Q: The target is a UBP-type domain-containing protein from Actinomycetes: MRDHSDHAGQAFTLRSMNGCPHAAELPTPEPSPRWETCPDCLESGQHPVQLRLCLSCGNVGCCDSSAGRHATKHAGDTGHQVMRSFQPGESWRWCYSCQSLV

The starting antibody Fv, numbered sequentially along each chain, is: VH: EVKLVESGGGLVKPGGSLKLSCAASGFTVSDYFMSWVRQTADKRLEWVASIIPEGFILYSGSVKGRFTISRDIARNILYLQMSSLRSEDTAMYYCARIDLRYLAFDHWGQGTLVTVSS VL: DVVVTQTPLSLPVSLGDQASISCRSSEVKVYYNGFNSLEWYLQKPGQSPKLLIYKVSNRAPGVPDRFSGSGSGTDFTLKISRVEAEDLGVYYCFDNYNGRGKFGGGTKLEIK

Here is the predicted structure of the unmutated complex.
């Protein structure tokens, strides 16, 4: 995560109002979840510890505390940068490239 | 019953190191955001560092590069490794849990005192 | 850097009075889903802080309804409609932005 005020006067400075340009580009409304759980975990016989929802496309994957780390893998494979918690009652979001809550 | 118990505070000279521990019970530390918050003698509170379920970490600017937050999931312990200590790091250090629905510090420990003095 | 200013620093009251505490952030915080993580905490003498209000206006479990939070933009207020002895202590607001937060300097609620 980059939080310092060095010479970041380029495009990244424009996100100071929102904090994250990737979150600013997300679809509204957010995509419907494509699955109720992590399908990659089901296919491989793994158990997800917690679930994450990709806010670009609606993919559901397991968190990095899970063996498969499928949400992070999805972000790497697709370039989609923002996920939120898919646990009941939670709404926090993380941007992988900004390394920050958004 | 949720409990957080800090330990490891003490007197240390400037430039020194100290490792704080927070033993958690009644919940699993890796299921929540876990944080350290400190209170100086003038009663000001300052957020220090947080770790989220993924293991991703956020530091305040005042401690970044000098402190390391970590956890031992098997023992259910949160740590704060402090290095290059300065007199302004003198404070009561609290371990706190963030409820993920409220996004607020819903449980605090009793604190452990760190004094950085010659 | 975000600066969070609390006023007053000390608030002497009589029991039964209404009390009002102000928290002002130097920046407008806008979250995608209406998440404003402005919080209020009470620290009674000899105790750790305890959560009173989360997300501007929601009372934490067990907090009496004489406590209410309000505000928007940069200006937020905690009100206590009828101060009781157990309400005495130091009140802190916390302006939580993207997991990084700043506390106000505190307001000591004390008997005249």
């Amino acid at each position: 995560m980059r939080d310092h005020s060095d010479h970041a006067g380029q495009a990244f400075t424009l996100r100071s109002m929102n904090g994250c340009p990737h979150a600013a580009e997300l679809p509204t409304p957010e995509p419907s979840p494509r699955w109720e759980t992590c399908p990659d975990c089901l296919e491989s016989g793994q158990h997800p510890v917690q679930l994450r929802l990709c806010l670009s496309c609606g993919n559901v994957g397991c968190c990095d505390s899970s063996a498969g780390r499928h949400a992070t893998k999805h972000a790497g494979d697709t370039g989609h940068q923002v996920m939120r918690s898919f646990q009941p009652g939670e709404s926090w979001r993380w941007c992988y490239s900004c390394q920050s809550l958004v | 019953e949720v409990k957080l118990v800090e330990s490891g505070g003490g007197l240390v000279k400037p430039g020194g190191s100290l490792k704080l521990s927070c033993a958690a019970s009644g919940f699993t530390v890796s299921d929540y955001f876990m944080s350290w918050v400190r209170q100086t003698a003038d009663k000001r509170l300052e957020w220090v560092a947080s770790i989220i379920p993924e293991g991703f970490i956020l530091y305040s600017g005042s401690v970044k590069g000098r402190f390391t937050i970590s956890r031992d999931i098997a023992r259910n312990i949160l740590y704060l490794q402090m290095s290059s200590l300065r007199s302004e790091d003198t404070a009561m250090y609290y371990c706190a849990r963030i409820d993920l629905r409220y996004l607020a510090f819903d449980h605090w420990g009793q604190g452990t005192l760190v004094t950085v003095s010659s | 850097d975000v600066v969070v200013t609390q006023t007053p620093l000390s608030l002497p009251v009589s029991l039964g009075d209404q009390a009002s505490i102000s928290c002002r952030s130097s920046e407008v915080k806008v979250y995608y889903n209406g998440f404003n993580s402005l919080e209020w905490y009470l620290q009674k003498p000899g105790q750790s802080p305890k959560l009173l209000i989360y997300k501007v206006s929601n009372r934490a479990p067990g907090v009496p309804d004489r406590f209410s939070g309000s505000g928007s933009g940069t200006d937020f207020t905690l009100k206590i409609s009828r101060v009781e002895a157990e309400d005495l202590g130091v009140y802190y607001c916390f302006d939580n932005y993207n997991g990084r937060g700043k506390f106000g300097g505190g307001t000591k609620l004390e008997i005249k």

A: Every structure and binding effect here is a computer prediction, not a measurement.

Q: In CDR-H2, VH E54 forms a salt bridge with the target's R52, and VH F56 lies against its W94 and Y96. Is binding gained or reduced with VH E54->D and F56->S, plus VL F35->Y and R100->P outside the interface?

A: Sharply reduced, by prediction, with no reliable pose. Serine may be too small to cover those aromatic rings.

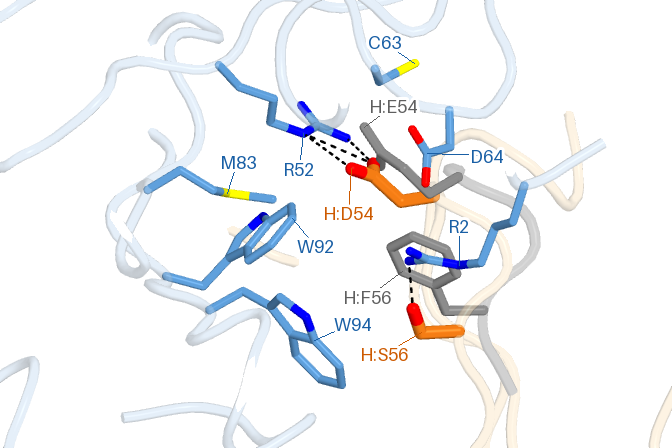
VH E54->D and F56->S near target R52, W92 and W94, with old side chains gray, new ones orange and the target blue. Each close-up shows one of several predicted models, with close polar atoms joined by dashes; the text counts only contacts that most of the models share.

Q: VH F33 (CDR-H1) touches target W92 and L101, VH L100 (CDR-H3) touches E90 and W92, and VL N98 (CDR-L3) meets L101. Would VH F33->S and L100->Y with VL N98->V be a gain or a loss?

A: A large predicted loss, leaving the placement uncertain. Removing the VH F33 ring plausibly uncovers a hydrophobic patch.

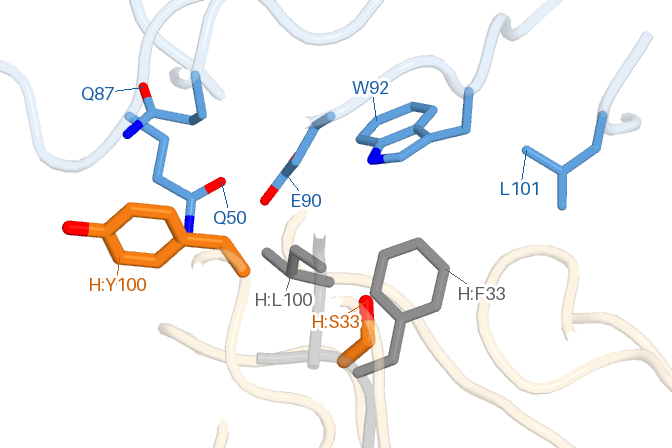
VH L100->Y and F33->S beside target E90, W92 and L101.

Q: What happens to affinity with VH F33->Y and L100->P and VL N98->I at those sites, plus VL N33->D, replacing a CDR-L1 hydrogen-bond partner of target S91?

A: Predicted affinity falls steeply, and no convincing complex emerges. Proline could distort CDR-H3, but the swaps cannot be separated.

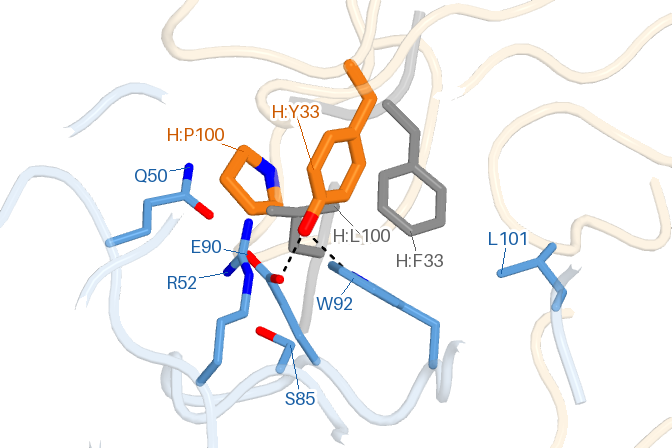
VH F33->Y and L100->P near target E90, W92 and L101.

Q: Return to VH E54, paired with target R52, and VH F56, against W94 and Y96. Is VH E54->D and F56->Y, with VL K29->F and F35->E at non-contacting CDR-L1 sites, favourable or unfavourable?

A: Favourable in the model, so this becomes the reference. The pose shifts. VH D54 keeps the salt bridge and bonds to target D64's backbone, though near its like charge. VH Y56 retains the aromatic packing and hydrogen-bonds to D64 and T72, so its hydroxyl probably helps. VL F29 grazes M17, while VL E35 makes no steady contact.

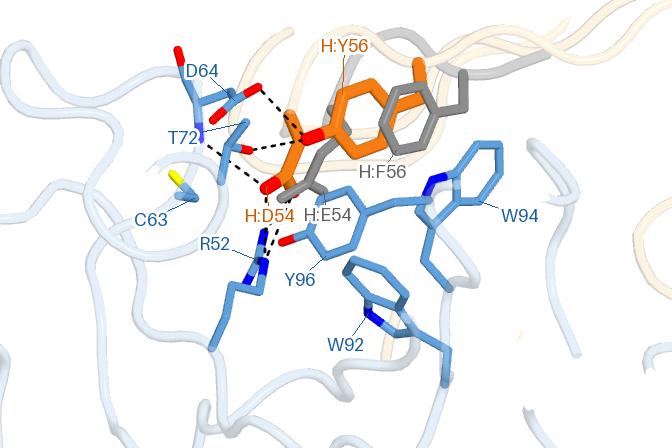
VH E54->D and F56->Y among target R52, D64, T72, W94 and Y96.

Q: VH P53's backbone bonds to target S65, and VH R101 touches G89. Is binding gained or reduced with VH P53->S and R101->Q, plus the reversions D54->E and Y56->F at the R52 and D64 contacts?

A: Greatly reduced, the prediction says. The binder shifts, losing the salt bridge and the bonds to S65, D64 and T72, while VH I52 leaves W92 and W94. Proline may have been holding CDR-H2 in shape.

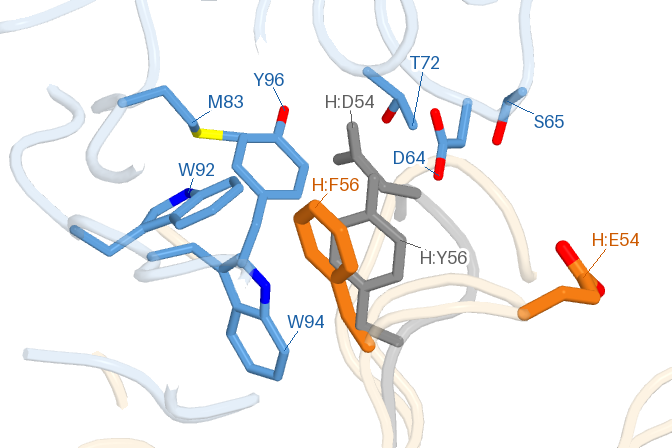
VH Y56->F and D54->E near target D64, T72, W94 and Y96.

Q: VH S30, VH L103 and VL G99 only brush target S65, W92 and L101, respectively. Would VH S30->R and L103->F with VL G99->R be a gain or a loss?

A: A predicted gain, and all three carry forward. VH R30 rests against V49 and S65, VH F103 against W92, and VL R99 against L101. Larger side chains seem to fill out the interface's edges, although VH D54 loses its bond to D64.

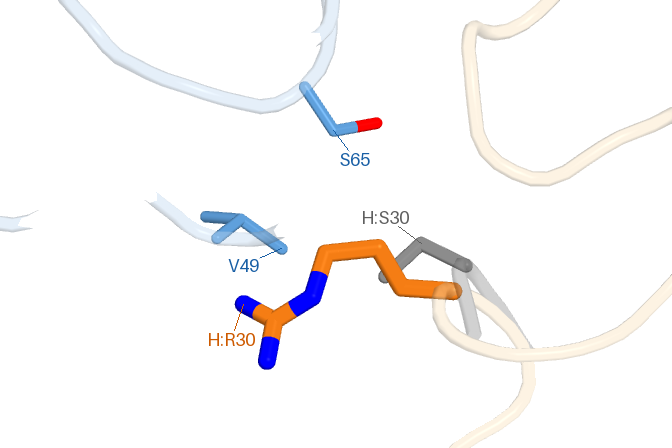
VH S30->R beside target V49 and S65.

Q: VH F33 covers target W92 and L101, VH R101 touches G89, VL Y32 holds S91 and R93, and VL Y97 meets R15. What happens to affinity with VH F33->E and R101->F plus VL Y32->Q and Y97->E?

A: It drops heavily in the model, with no trustworthy pose. Three aromatic contacts turn polar, and a charge against W92 and L101 is probably costly.

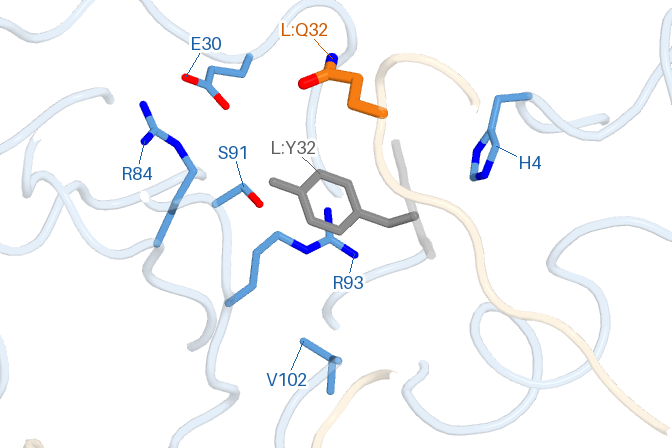
VL Y32->Q, overlaid on the reference pose, near target S91 and R93.

Q: VH Y56 bonds to target D64 and T72, VH I57 skims W94, and VL N98 bonds to the backbone of L101 and V102. Are VH Y56->I and I57->F with VL N98->W favourable or unfavourable?

A: Strongly unfavourable, as computed, and the binding mode is unresolved. Isoleucine and tryptophan are unlikely to reproduce those hydrogen bonds.

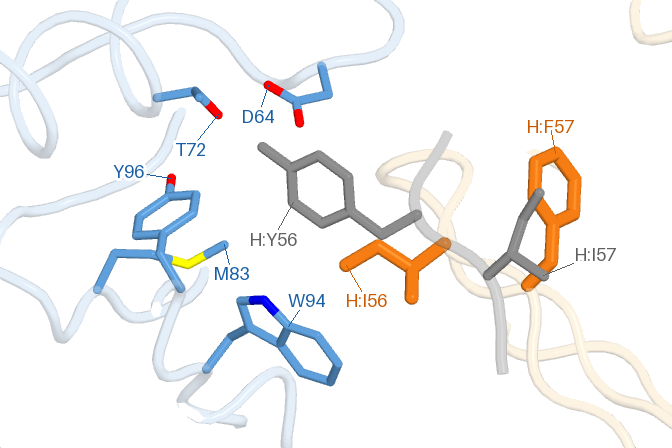
VH Y56->I and I57->F near target D64, T72 and W94.

Q: VH D31's backbone bonds to target Q50. Is binding gained or reduced with VH D31->Y, plus VH Y56->M at D64 and T72, VH L100->Y at E90 and W92, and VL N98->D at L101 and V102?

A: Predicted binding is much reduced. VH Y31 adds contact with V49, but VH M56 keeps only W94, VH Y100 leaves W92, and VL D98 loses the backbone bonds. The lost polar anchors likely outweigh the added packing.

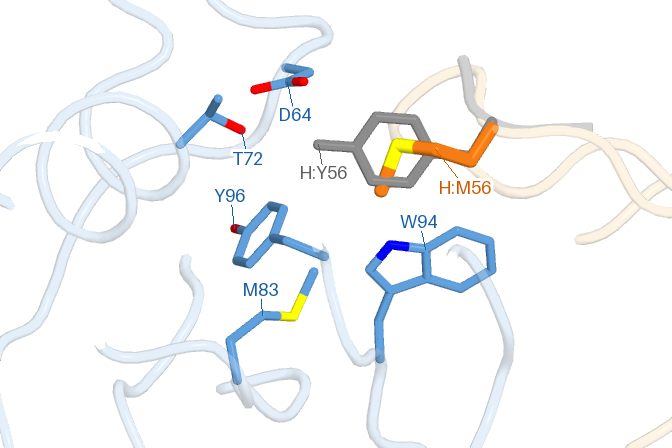
VH Y56->M near target D64, T72, W94 and Y96.

Q: VH R30 touches target V49 and S65, VH D31 bonds to Q50, VH Y56 to D64 and T72, and VL Y32 to S91. Would VH R30->Y, D31->G and Y56->H with VL Y32->V be a gain or a loss?

A: A heavy computed loss, with a shifted pose. VH G31 keeps its backbone bond, but VH Y30 loses S65, VH H56 retains only W94, and VL V32 loses S91. Both shorter replacements for tyrosine apparently fall short of their partners.

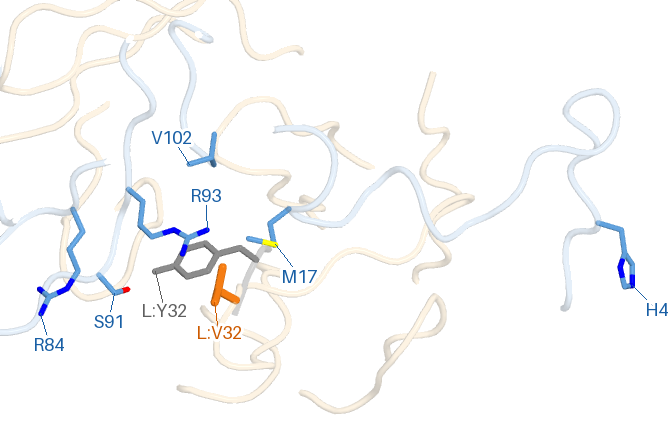
VL Y32->V near target M17, S91 and R93.

Q: VH I52 sits against target W92 and W94, VH D31 and P53 contact Q50, and VL N33 grazes S91. What happens to affinity with VH D31->S, I52->L and P53->L plus VL N33->S?

A: Modelled affinity falls a long way, without a dependable pose. The leucines may fit poorly, or losing proline may loosen the loop.

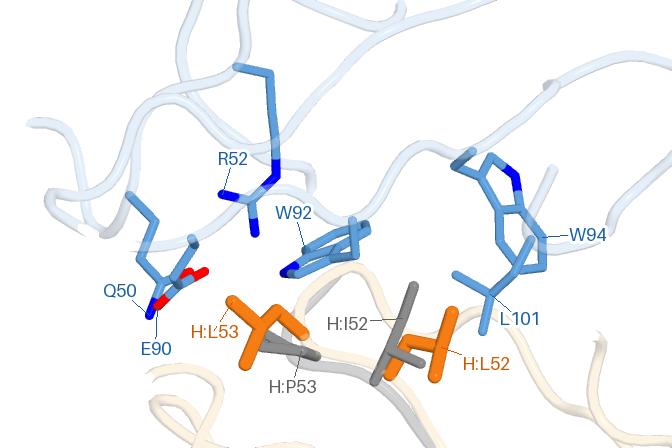
VH P53->L and I52->L, overlaid on the reference pose, near target Q50, W92 and W94.

Q: VH Y56 and L58 both lie against target W94, and VH R101 meets G89. Are VH Y56->R, L58->R and R101->L favourable or unfavourable?

A: Very unfavourable, by prediction, and no clear pose forms. Two neighbouring positive charges probably suit this largely hydrophobic surface badly.

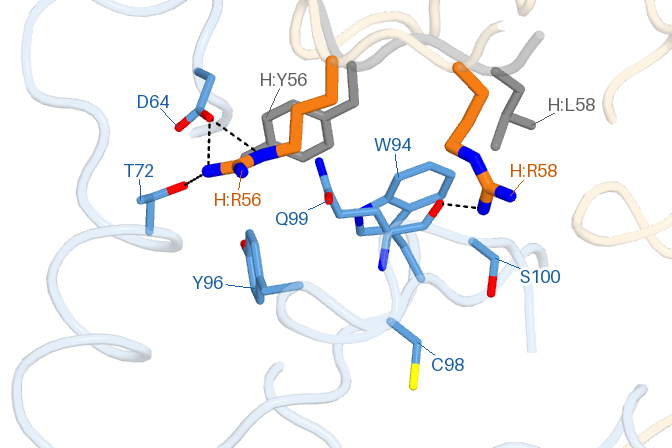
VH Y56->R and L58->R near target D64, W94 and Y96.

Q: VH P53 bonds to target S65, VH Y56 to D64 and T72, VH F103 touches W92, and VL Y31 brushes S91 to R93. Is binding gained or reduced with VH P53->S, Y56->H and F103->L plus VL Y31->D?

A: Reduced in the model. VH S53 keeps the S65 bond and adds one to R52, but VH L103 and VL D31 make no steady contact. VH H56 again holds only W94, suggesting that histidine cannot stand in for tyrosine.

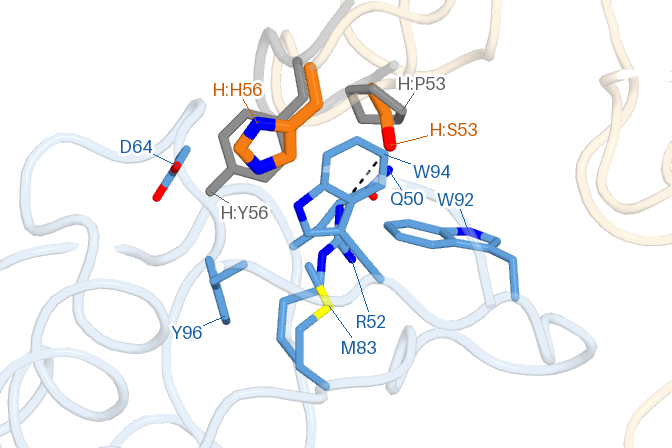
VH Y56->H and P53->S near target R52, D64 and W94.

Q: In CDR-H3, VH L100 touches target E90 and W92, R101 touches G89, F103 touches W92, and A104 has no steady partner. Would VH L100->G, R101->K, F103->L and A104->T be a gain or a loss?

A: A predicted gain, giving a new reference. VH K101 and L103 keep G89 and W92, VH G100 only skims its partners, and VH T104 stays clear. The contacts don't explain the improvement; perhaps glycine relaxes the loop.

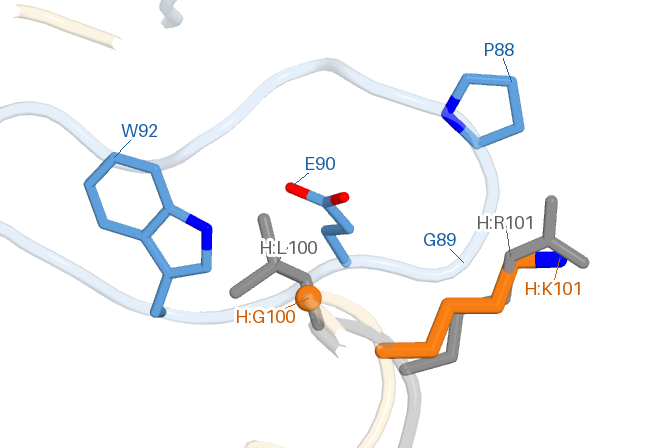
VH R101->K and L100->G beside target G89, E90 and W92.

Q: VH D54 pairs with target R52, VH I57 grazes W94, and VL Y32 contacts M17, S91 and R93. What happens to affinity with VH D54->T and I57->L plus VL Y32->I?

A: Predicted affinity falls sharply, and the placement is unreliable. Threonine cannot form the salt bridge and isoleucine lacks tyrosine's hydroxyl, so either could be responsible.

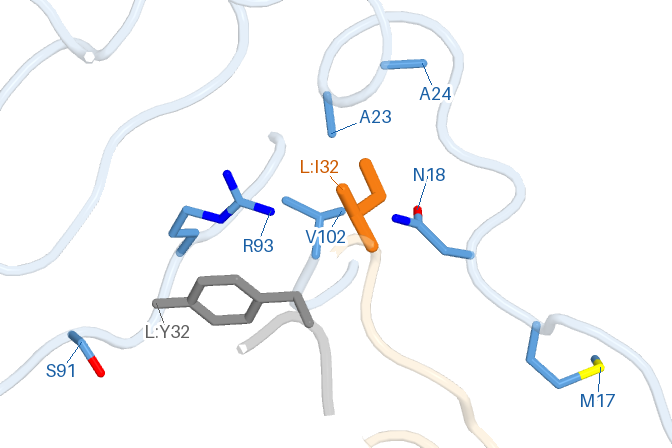
VL Y32->I near target M17, S91 and R93.

Q: Which design is best overall?

A: The one from step 14, predicted to bind far better than the start, with a confidently modelled interface. It carries VH S30->R, E54->D, F56->Y, L100->G, R101->K and A104->T, and VL K29->F, F35->E and G99->R, with VH 103 back to leucine.

Its sequence is: VH: EVKLVESGGGLVKPGGSLKLSCAASGFTVRDYFMSWVRQTADKRLEWVASIIPDGYILYSGSVKGRFTISRDIARNILYLQMSSLRSEDTAMYYCARIDGKYLTFDHWGQGTLVTVSS VL: DVVVTQTPLSLPVSLGDQASISCRSSEVFVYYNGENSLEWYLQKPGQSPKLLIYKVSNRAPGVPDRFSGSGSGTDFTLKISRVEAEDLGVYYCFDNYNRRGKFGGGTKLEIK

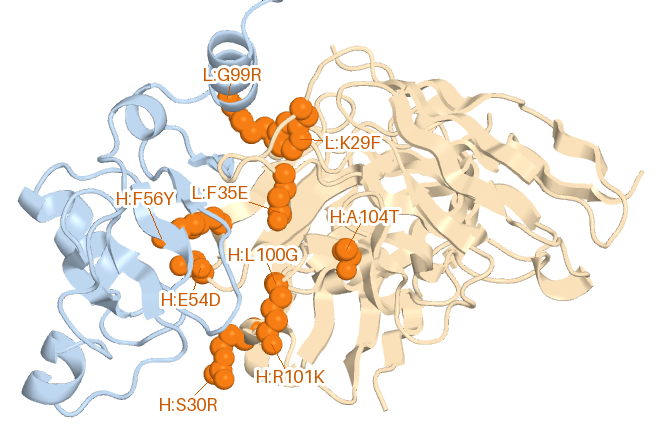
The final complex, with the target pale blue, the binder pale orange and changed side chains as orange spheres.

Q: What does this target want from a binder?

A: The predictions favour hydrophobic cover for its W92, W94 and L101, supplied by VH F33, I52, L58 and L103. Around that core, they favour tyrosine at VH 56 for target D64, T72 and Y96, aspartate at VH 54 for R52, and proline at VH 53 beside Q50 and S65. VL Y32 and N98 add hydrogen bonds to the target backbone, while long side chains at VH 30 and VL 99 extend the edges.

They disfavour charged or small residues at VH 33, arginines against W94, and replacing either anchoring tyrosine. Since every step combines swaps, each single-position preference remains an inference.